Biochemist: The target is a Streptococcus esterase: MRKTKKIHLIGDSLFARNEGYDKPAIETFLLKKDPQLIIYNSSVAGDATKDVLNRMSAILSVERCDQVIILIGTNDLALNKQVPLPEFQENLLKIIMSLKEKYPANQITFLSPSPVDEEKQHYRNNRLIENYAKIIMTVSQKEECHFVNLYQLFLEAANQTSLSQLLEGSLDDGLHFGSSGYSLLADMILEQL

The starting nanobody, numbered sequentially along its chain, is: QVQLVESGGGLVQPGGSLRLSCAASRSIFFLSDMGWYRQAPGKERESVASHTPGDRTDYADSVKGRFTISRDNAKNTVYLQMNSLKPEDTAVYYCTTDNEFTGRQSWGQGTQVTVSS

Structural biologist: Every structure and outcome here is computed, and no binding has been measured.

Biochemist: The first trial puts phenylalanine in place of the binder's Leu31 in CDR1 and leucine in place of Arg104 in CDR3. What happens?

Structural biologist: It ranks lower than the starting design, which remains our reference, the best so far. Neither docks convincingly, so contacts cannot explain the difference.

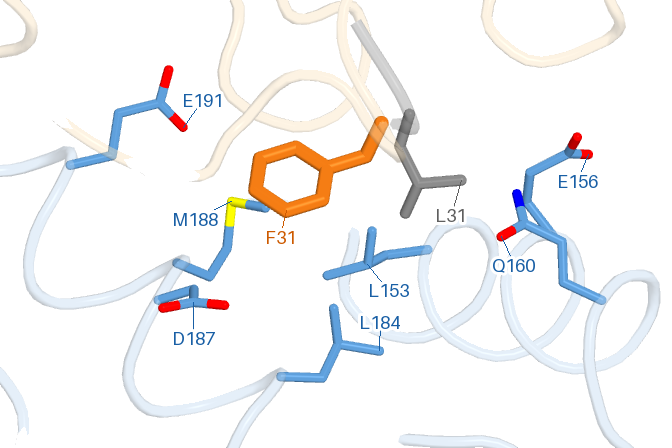
Phenylalanine in place of Leu31 near target Leu153 and Leu184, with the old side chain gray, the new orange and target residues blue. Here and below, any dashes link polar atoms that lie close in one sampled model; the text goes by what most predictions agree on, which may be fewer bonds.

Biochemist: What about arginine in place of Ser27 in CDR1, with asparagine in place of Arg104?

Structural biologist: That is inferior by the score, again without a reliable pose. Both trials remove Arg104, but neither isolates it.

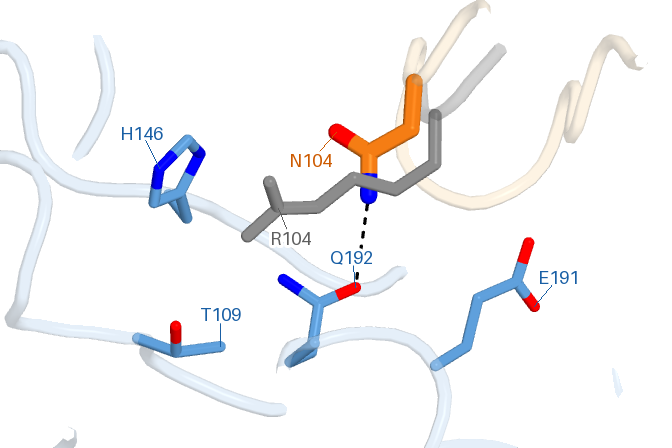
Asparagine in place of Arg104, with target His146 and Gln192.

Biochemist: Within CDR3, tyrosine in place of Phe101 and arginine in place of Thr102?

Structural biologist: The variant is less likely to bind, by the model. Its placement is too uncertain to say why.

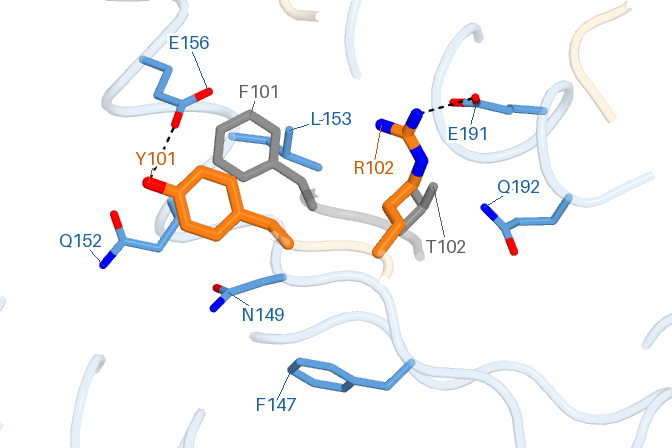
Tyrosine in place of Phe101 and arginine in place of Thr102, with target Asn149, Leu153 and Glu191.

Biochemist: And arginine in place of Phe30 in CDR1, with serine in place of Thr102?

Structural biologist: This ranks higher and becomes the reference. A credible pose emerges, with the small Ser102 grazing target Phe147, Val148, Met188, Glu191 and Gln192. Arg30 finds no consistent partner, so the contacts leave the gain largely unexplained.

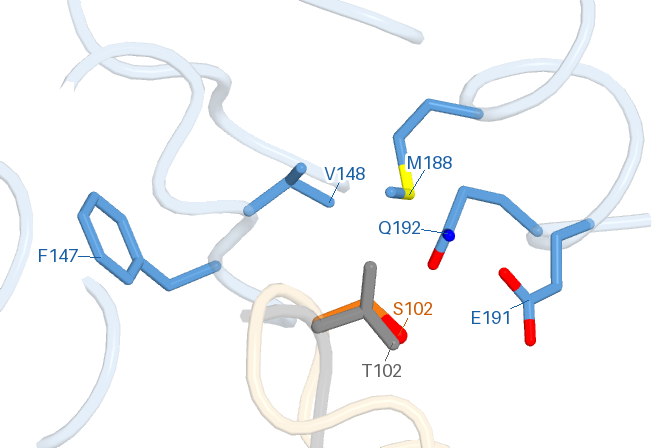
Serine in place of Thr102, with target Phe147, Val148 and Glu191.

Biochemist: How about asparagine in place of Asp33 in CDR1 and arginine in place of Gly54 in CDR2?

Structural biologist: The pair is predicted to be advantageous, and both swaps carry forward. Gly54 had no lasting contact, whereas arginine forms a salt bridge with Glu156 on a target helix. That charge pairing plausibly helps. Position 33 stays out of steady contact, though losing its negative charge might also suit this acidic surface.

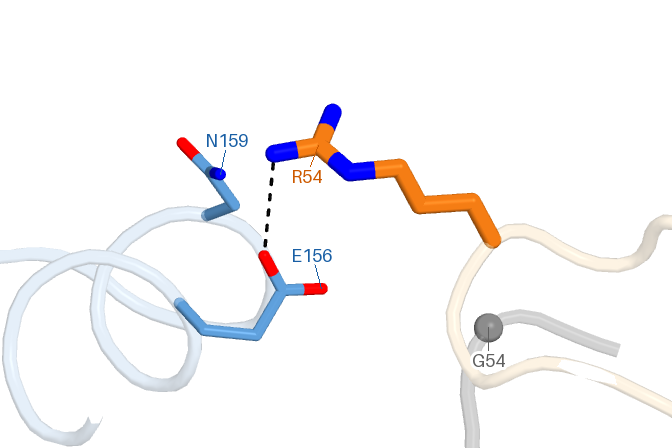
Arginine in place of Gly54, with target Glu156.

Biochemist: Serine in place of Arg30 and histidine in place of Leu31?

Structural biologist: Those rank far lower, and the pose becomes unreliable. In the current reference, Arg30 has a backbone hydrogen bond with target Gln160, and Leu31 rests against target Leu153, Glu156 and Ala157. Polar histidine may fit that partly greasy patch poorly, but either swap could be responsible.

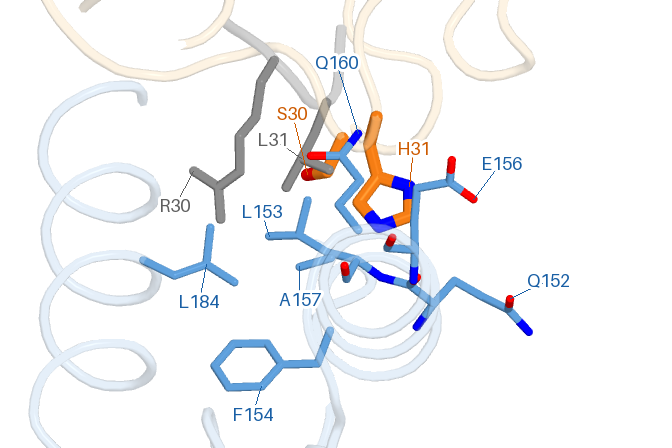
Serine in place of Arg30 and histidine in place of Leu31, overlaid on the reference pose, with target Leu153, Ala157 and Gln160.

Biochemist: Take tryptophan in place of Arg26 in CDR1, lysine in place of Ser27 and asparagine in place of Ser102.

Structural biologist: The result is far inferior by the score. Positions 26 and 27 only skimmed the target around Asp187; now Trp26 brushes target Glu191 and Lys27 makes a backbone hydrogen bond to it. The binder's Pro53 also settles against target Glu156. However, Asn102 lacks the hydrogen bond Ser102 has to Glu191 in the reference, binder Asn99 loses Glu191 too, and Arg104 leaves target Gln192. These CDR3 losses may outweigh the gains.

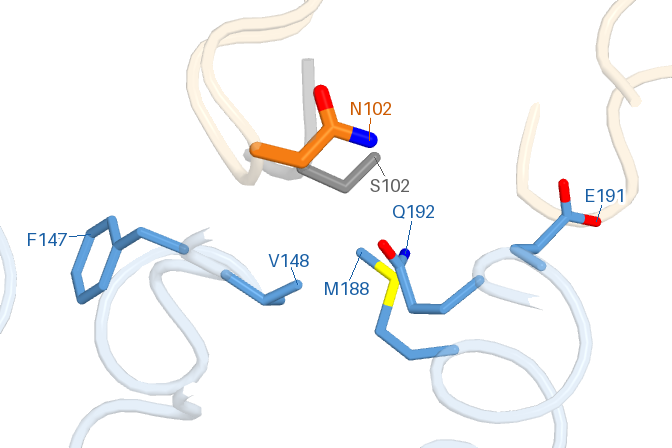
Asparagine in place of Ser102, with target Val148, Glu191 and Gln192.

Biochemist: Histidine in place of Arg26, methionine in place of Leu31 and, in CDR3, tryptophan in place of Asn99?

Structural biologist: Together they are predicted to be very damaging. No dependable pose remains. Asn99 was hydrogen-bonded to target Glu191, where a bulky indole may not fit, but the other swaps also alter contacting residues.

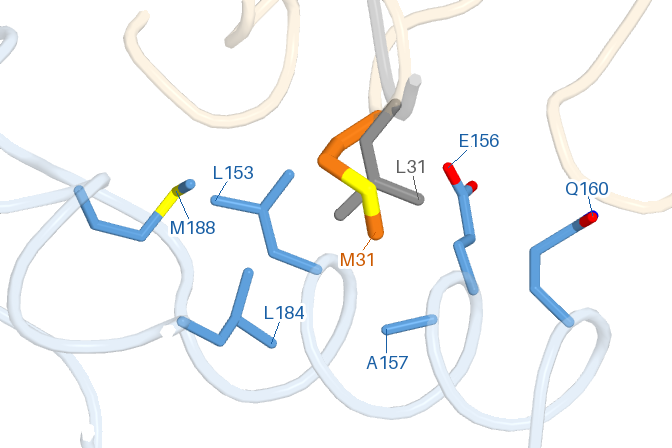
Methionine in place of Leu31, with target Leu153, Ala157 and Leu184.

Biochemist: What of leucine in place of Arg54 and glutamine in place of Phe101?

Structural biologist: By the model, that design is much less likely to bind, and its docking is uncertain. Leucine cannot form the salt bridge to target Glu156. Phe101 lay against target Gln152, Leu153 and Glu156, with a backbone-to-backbone hydrogen bond to Asn149. Glutamine offers the same backbone but no ring, so lost packing may contribute.

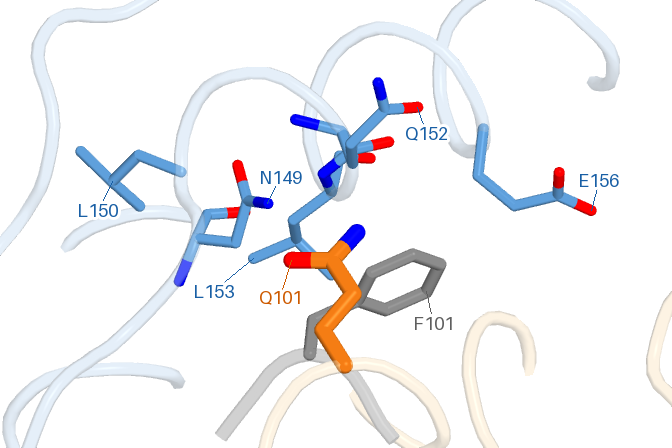
Glutamine in place of Phe101, overlaid on the reference pose, with target Asn149, Gln152 and Leu153.

Biochemist: Phenylalanine in place of Leu31, this time with phenylalanine in place of Gly103 in CDR3?

Structural biologist: It is superior by the score, giving a new reference. Phe31 keeps leucine's contacts and extends to target Gln160 and Leu184. Where Gly103 had no steady partner, Phe103 lies against target Met137 and Phe147. Binder Phe29 gains contact with target Glu191, while Asn99 loses it. Burying more nonpolar surface probably helps, though neither ring earns sole credit. Phe31 also appeared in the first trial, so its value may depend on context.

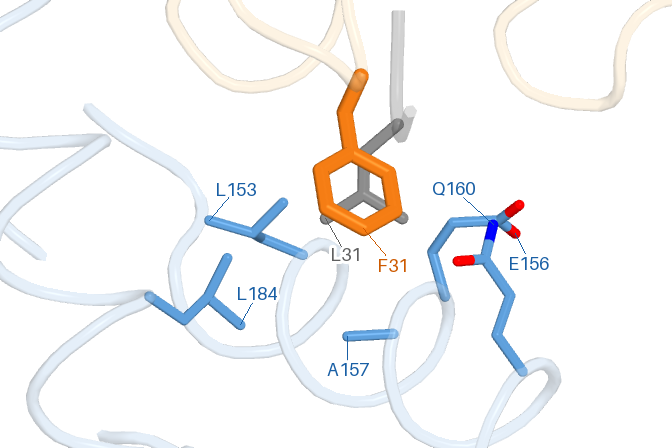
Phenylalanine in place of Leu31, with target Leu153, Gln160 and Leu184.

Biochemist: Valine in place of Arg30 and isoleucine in place of Phe101?

Structural biologist: That ranks much lower. Valine gives up Arg30's faint touch on target Leu184. Ile101 keeps the backbone bond to target Asn149 but trades Glu156 for Met188. The binder also loses Arg54's salt bridge and Phe29's contact with target Glu191. A branched side chain may seat the loop differently from a flat ring.

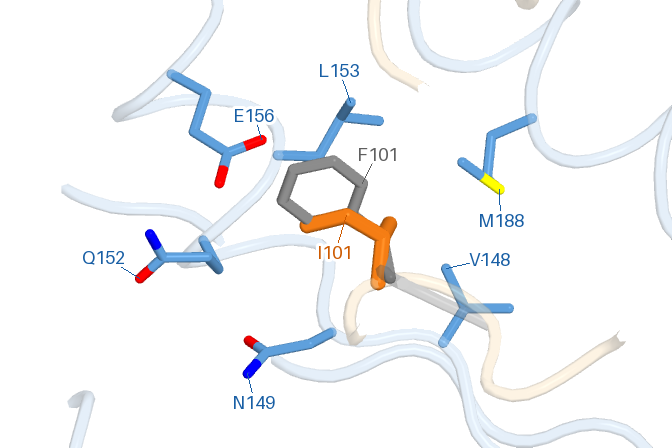
Isoleucine in place of Phe101, with target Asn149, Glu156 and Met188.

Biochemist: Glutamine in place of Phe101, with tyrosine in place of Phe103?

Structural biologist: The model makes binding far less likely and cannot settle on a pose. Both swaps add polarity where phenylalanines were packed against the target, which may be the problem.

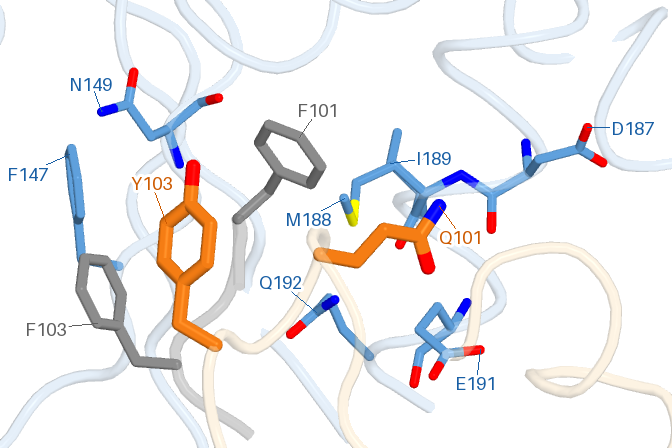
Glutamine in place of Phe101 and tyrosine in place of Phe103, overlaid on the reference pose, with target Phe147 and Asn149.

Biochemist: Serine in place of Arg54 and leucine in place of Phe103?

Structural biologist: The prediction is heavy damage. The salt bridge to target Glu156 disappears, and Leu103 merely grazes target Gln141, leaving Met137 and Phe147 behind. Binder Phe101 picks up target Met188, apparently too little to compensate.

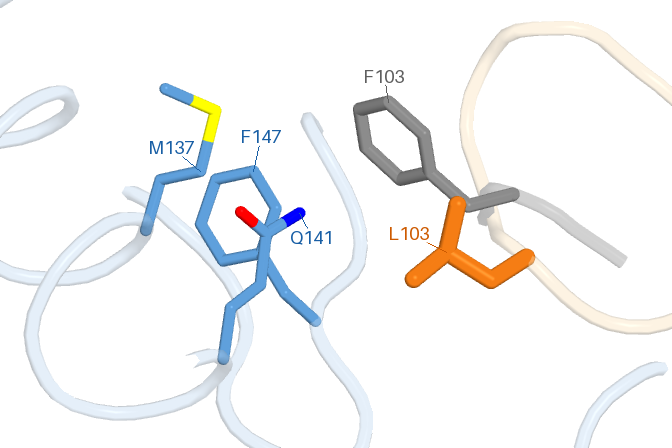
Leucine in place of Phe103, with target Met137, Gln141 and Phe147.

Biochemist: Methionine in place of Arg30 and leucine in place of Phe101?

Structural biologist: This is markedly inferior by the score, with no trustworthy pose. Arg30's contact was marginal and Phe101's extensive, suggesting that a nonpolar side chain alone is not enough at 101. Still, neither is changed alone.

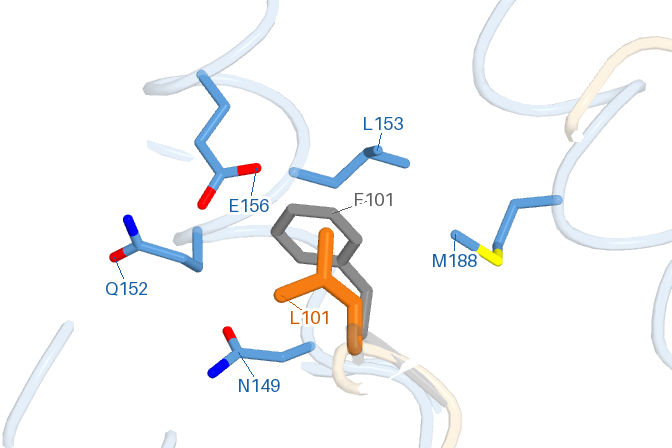
Leucine in place of Phe101, with target Gln152, Leu153 and Glu156.

Biochemist: Across the three loops, histidine in place of Ser32, histidine in place of Pro53 and tyrosine in place of Asp98?

Structural biologist: The design is more likely to bind, by the model, and becomes the reference. Ser32 only brushed target Glu191, but His32 hydrogen-bonds to it. Pro53 had no steady contact, whereas His53 lies against target Glu156 and hydrogen-bonds there. Position 98 has no lasting contact either way. The binder's Gln1 and Val2 now meet Glu191 and Arg26 forms a salt bridge with target Asp34, although Phe29 leaves target Leu153, Asp187 and Met188. Supplying donors to both glutamates is a plausible reason for the gain.

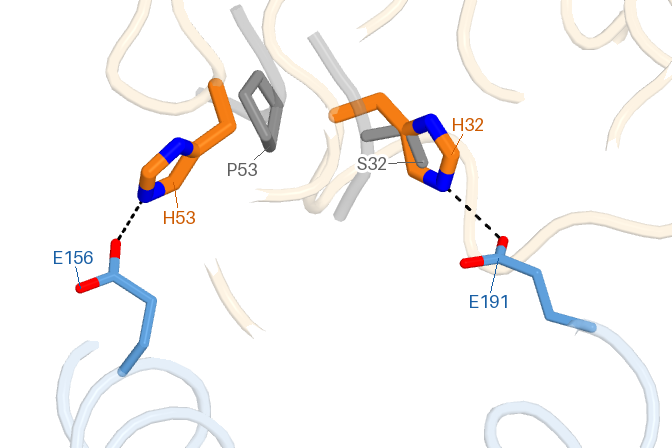
Histidine in place of Ser32 and of Pro53, with target Glu156 and Glu191.

Biochemist: Glycine in place of Ser27 and histidine in place of Ser102?

Structural biologist: It ranks lower, so the reference stands. Position 27 still skims target Glu191. His102 turns serine's light touches into packing on target Val148 and Gln192 and a hydrogen bond to Glu191. Binder Arg26 and Arg104 gain hydrogen bonds to the target's Leu190 backbone and His146, respectively. Yet binder Ile28 comes away from target Leu153 and Met188, which may cost more than the added bonds provide.

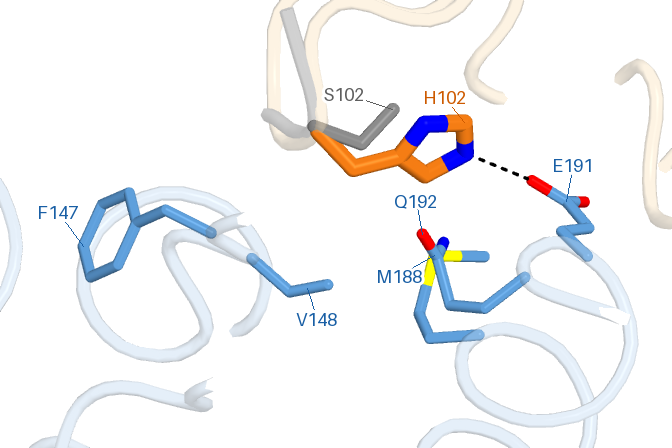
Histidine in place of Ser102, with target Val148, Glu191 and Gln192.

Biochemist: Which design is best overall?

Structural biologist: The one carrying Arg30, Phe31, His32, Asn33, His53, Arg54, Tyr98, Ser102 and Phe103. It ranks far higher than the start and has a confidently predicted interface: QVQLVESGGGLVQPGGSLRLSCAASRSIFRFHNMGWYRQAPGKERESVASHTHRDRTDYADSVKGRFTISRDNAKNTVYLQMNSLKPEDTAVYYCTTYNEFSFRQSWGQGTQVTVSS

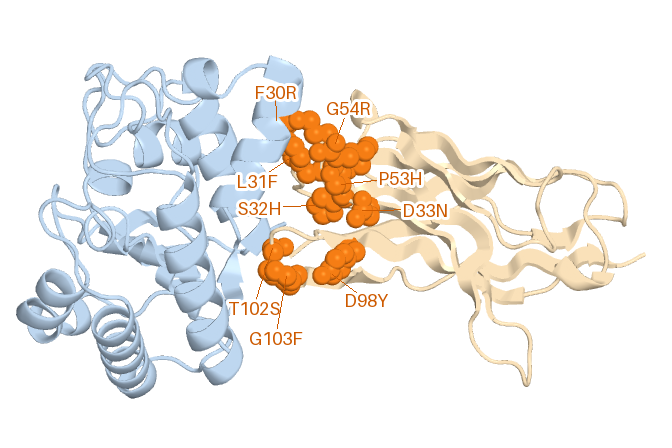
The final complex, with the target pale blue, the binder pale orange and side chains that differ from the start as orange spheres.

Biochemist: So what does this target want?

Structural biologist: The predictions favor nonpolar packing flanked by partners for its glutamates. Binder Ile28, Phe31 and Phe101 gather around target Leu153, with Phe101 also bonding backbone to backbone with Asn149, while Phe103 covers target Met137 and Phe147. Target Glu156 suits a positive charge and a hydrogen-bond donor, supplied by Arg54 and His53. Target Glu191 takes hydrogen bonds from His32, Asn99 and the binder's backbone. At the edges, binder Arg26 pairs with target Asp34, despite the nearby like charge of Arg2, and Arg104 meets target His146 and Gln192.

The predictions argue against replacing Phe101, Phe103 or Arg54, enlarging Ser102, or gaining polar contacts at the expense of Ile28's packing. Since every trial combines swaps, each positional preference remains an inference.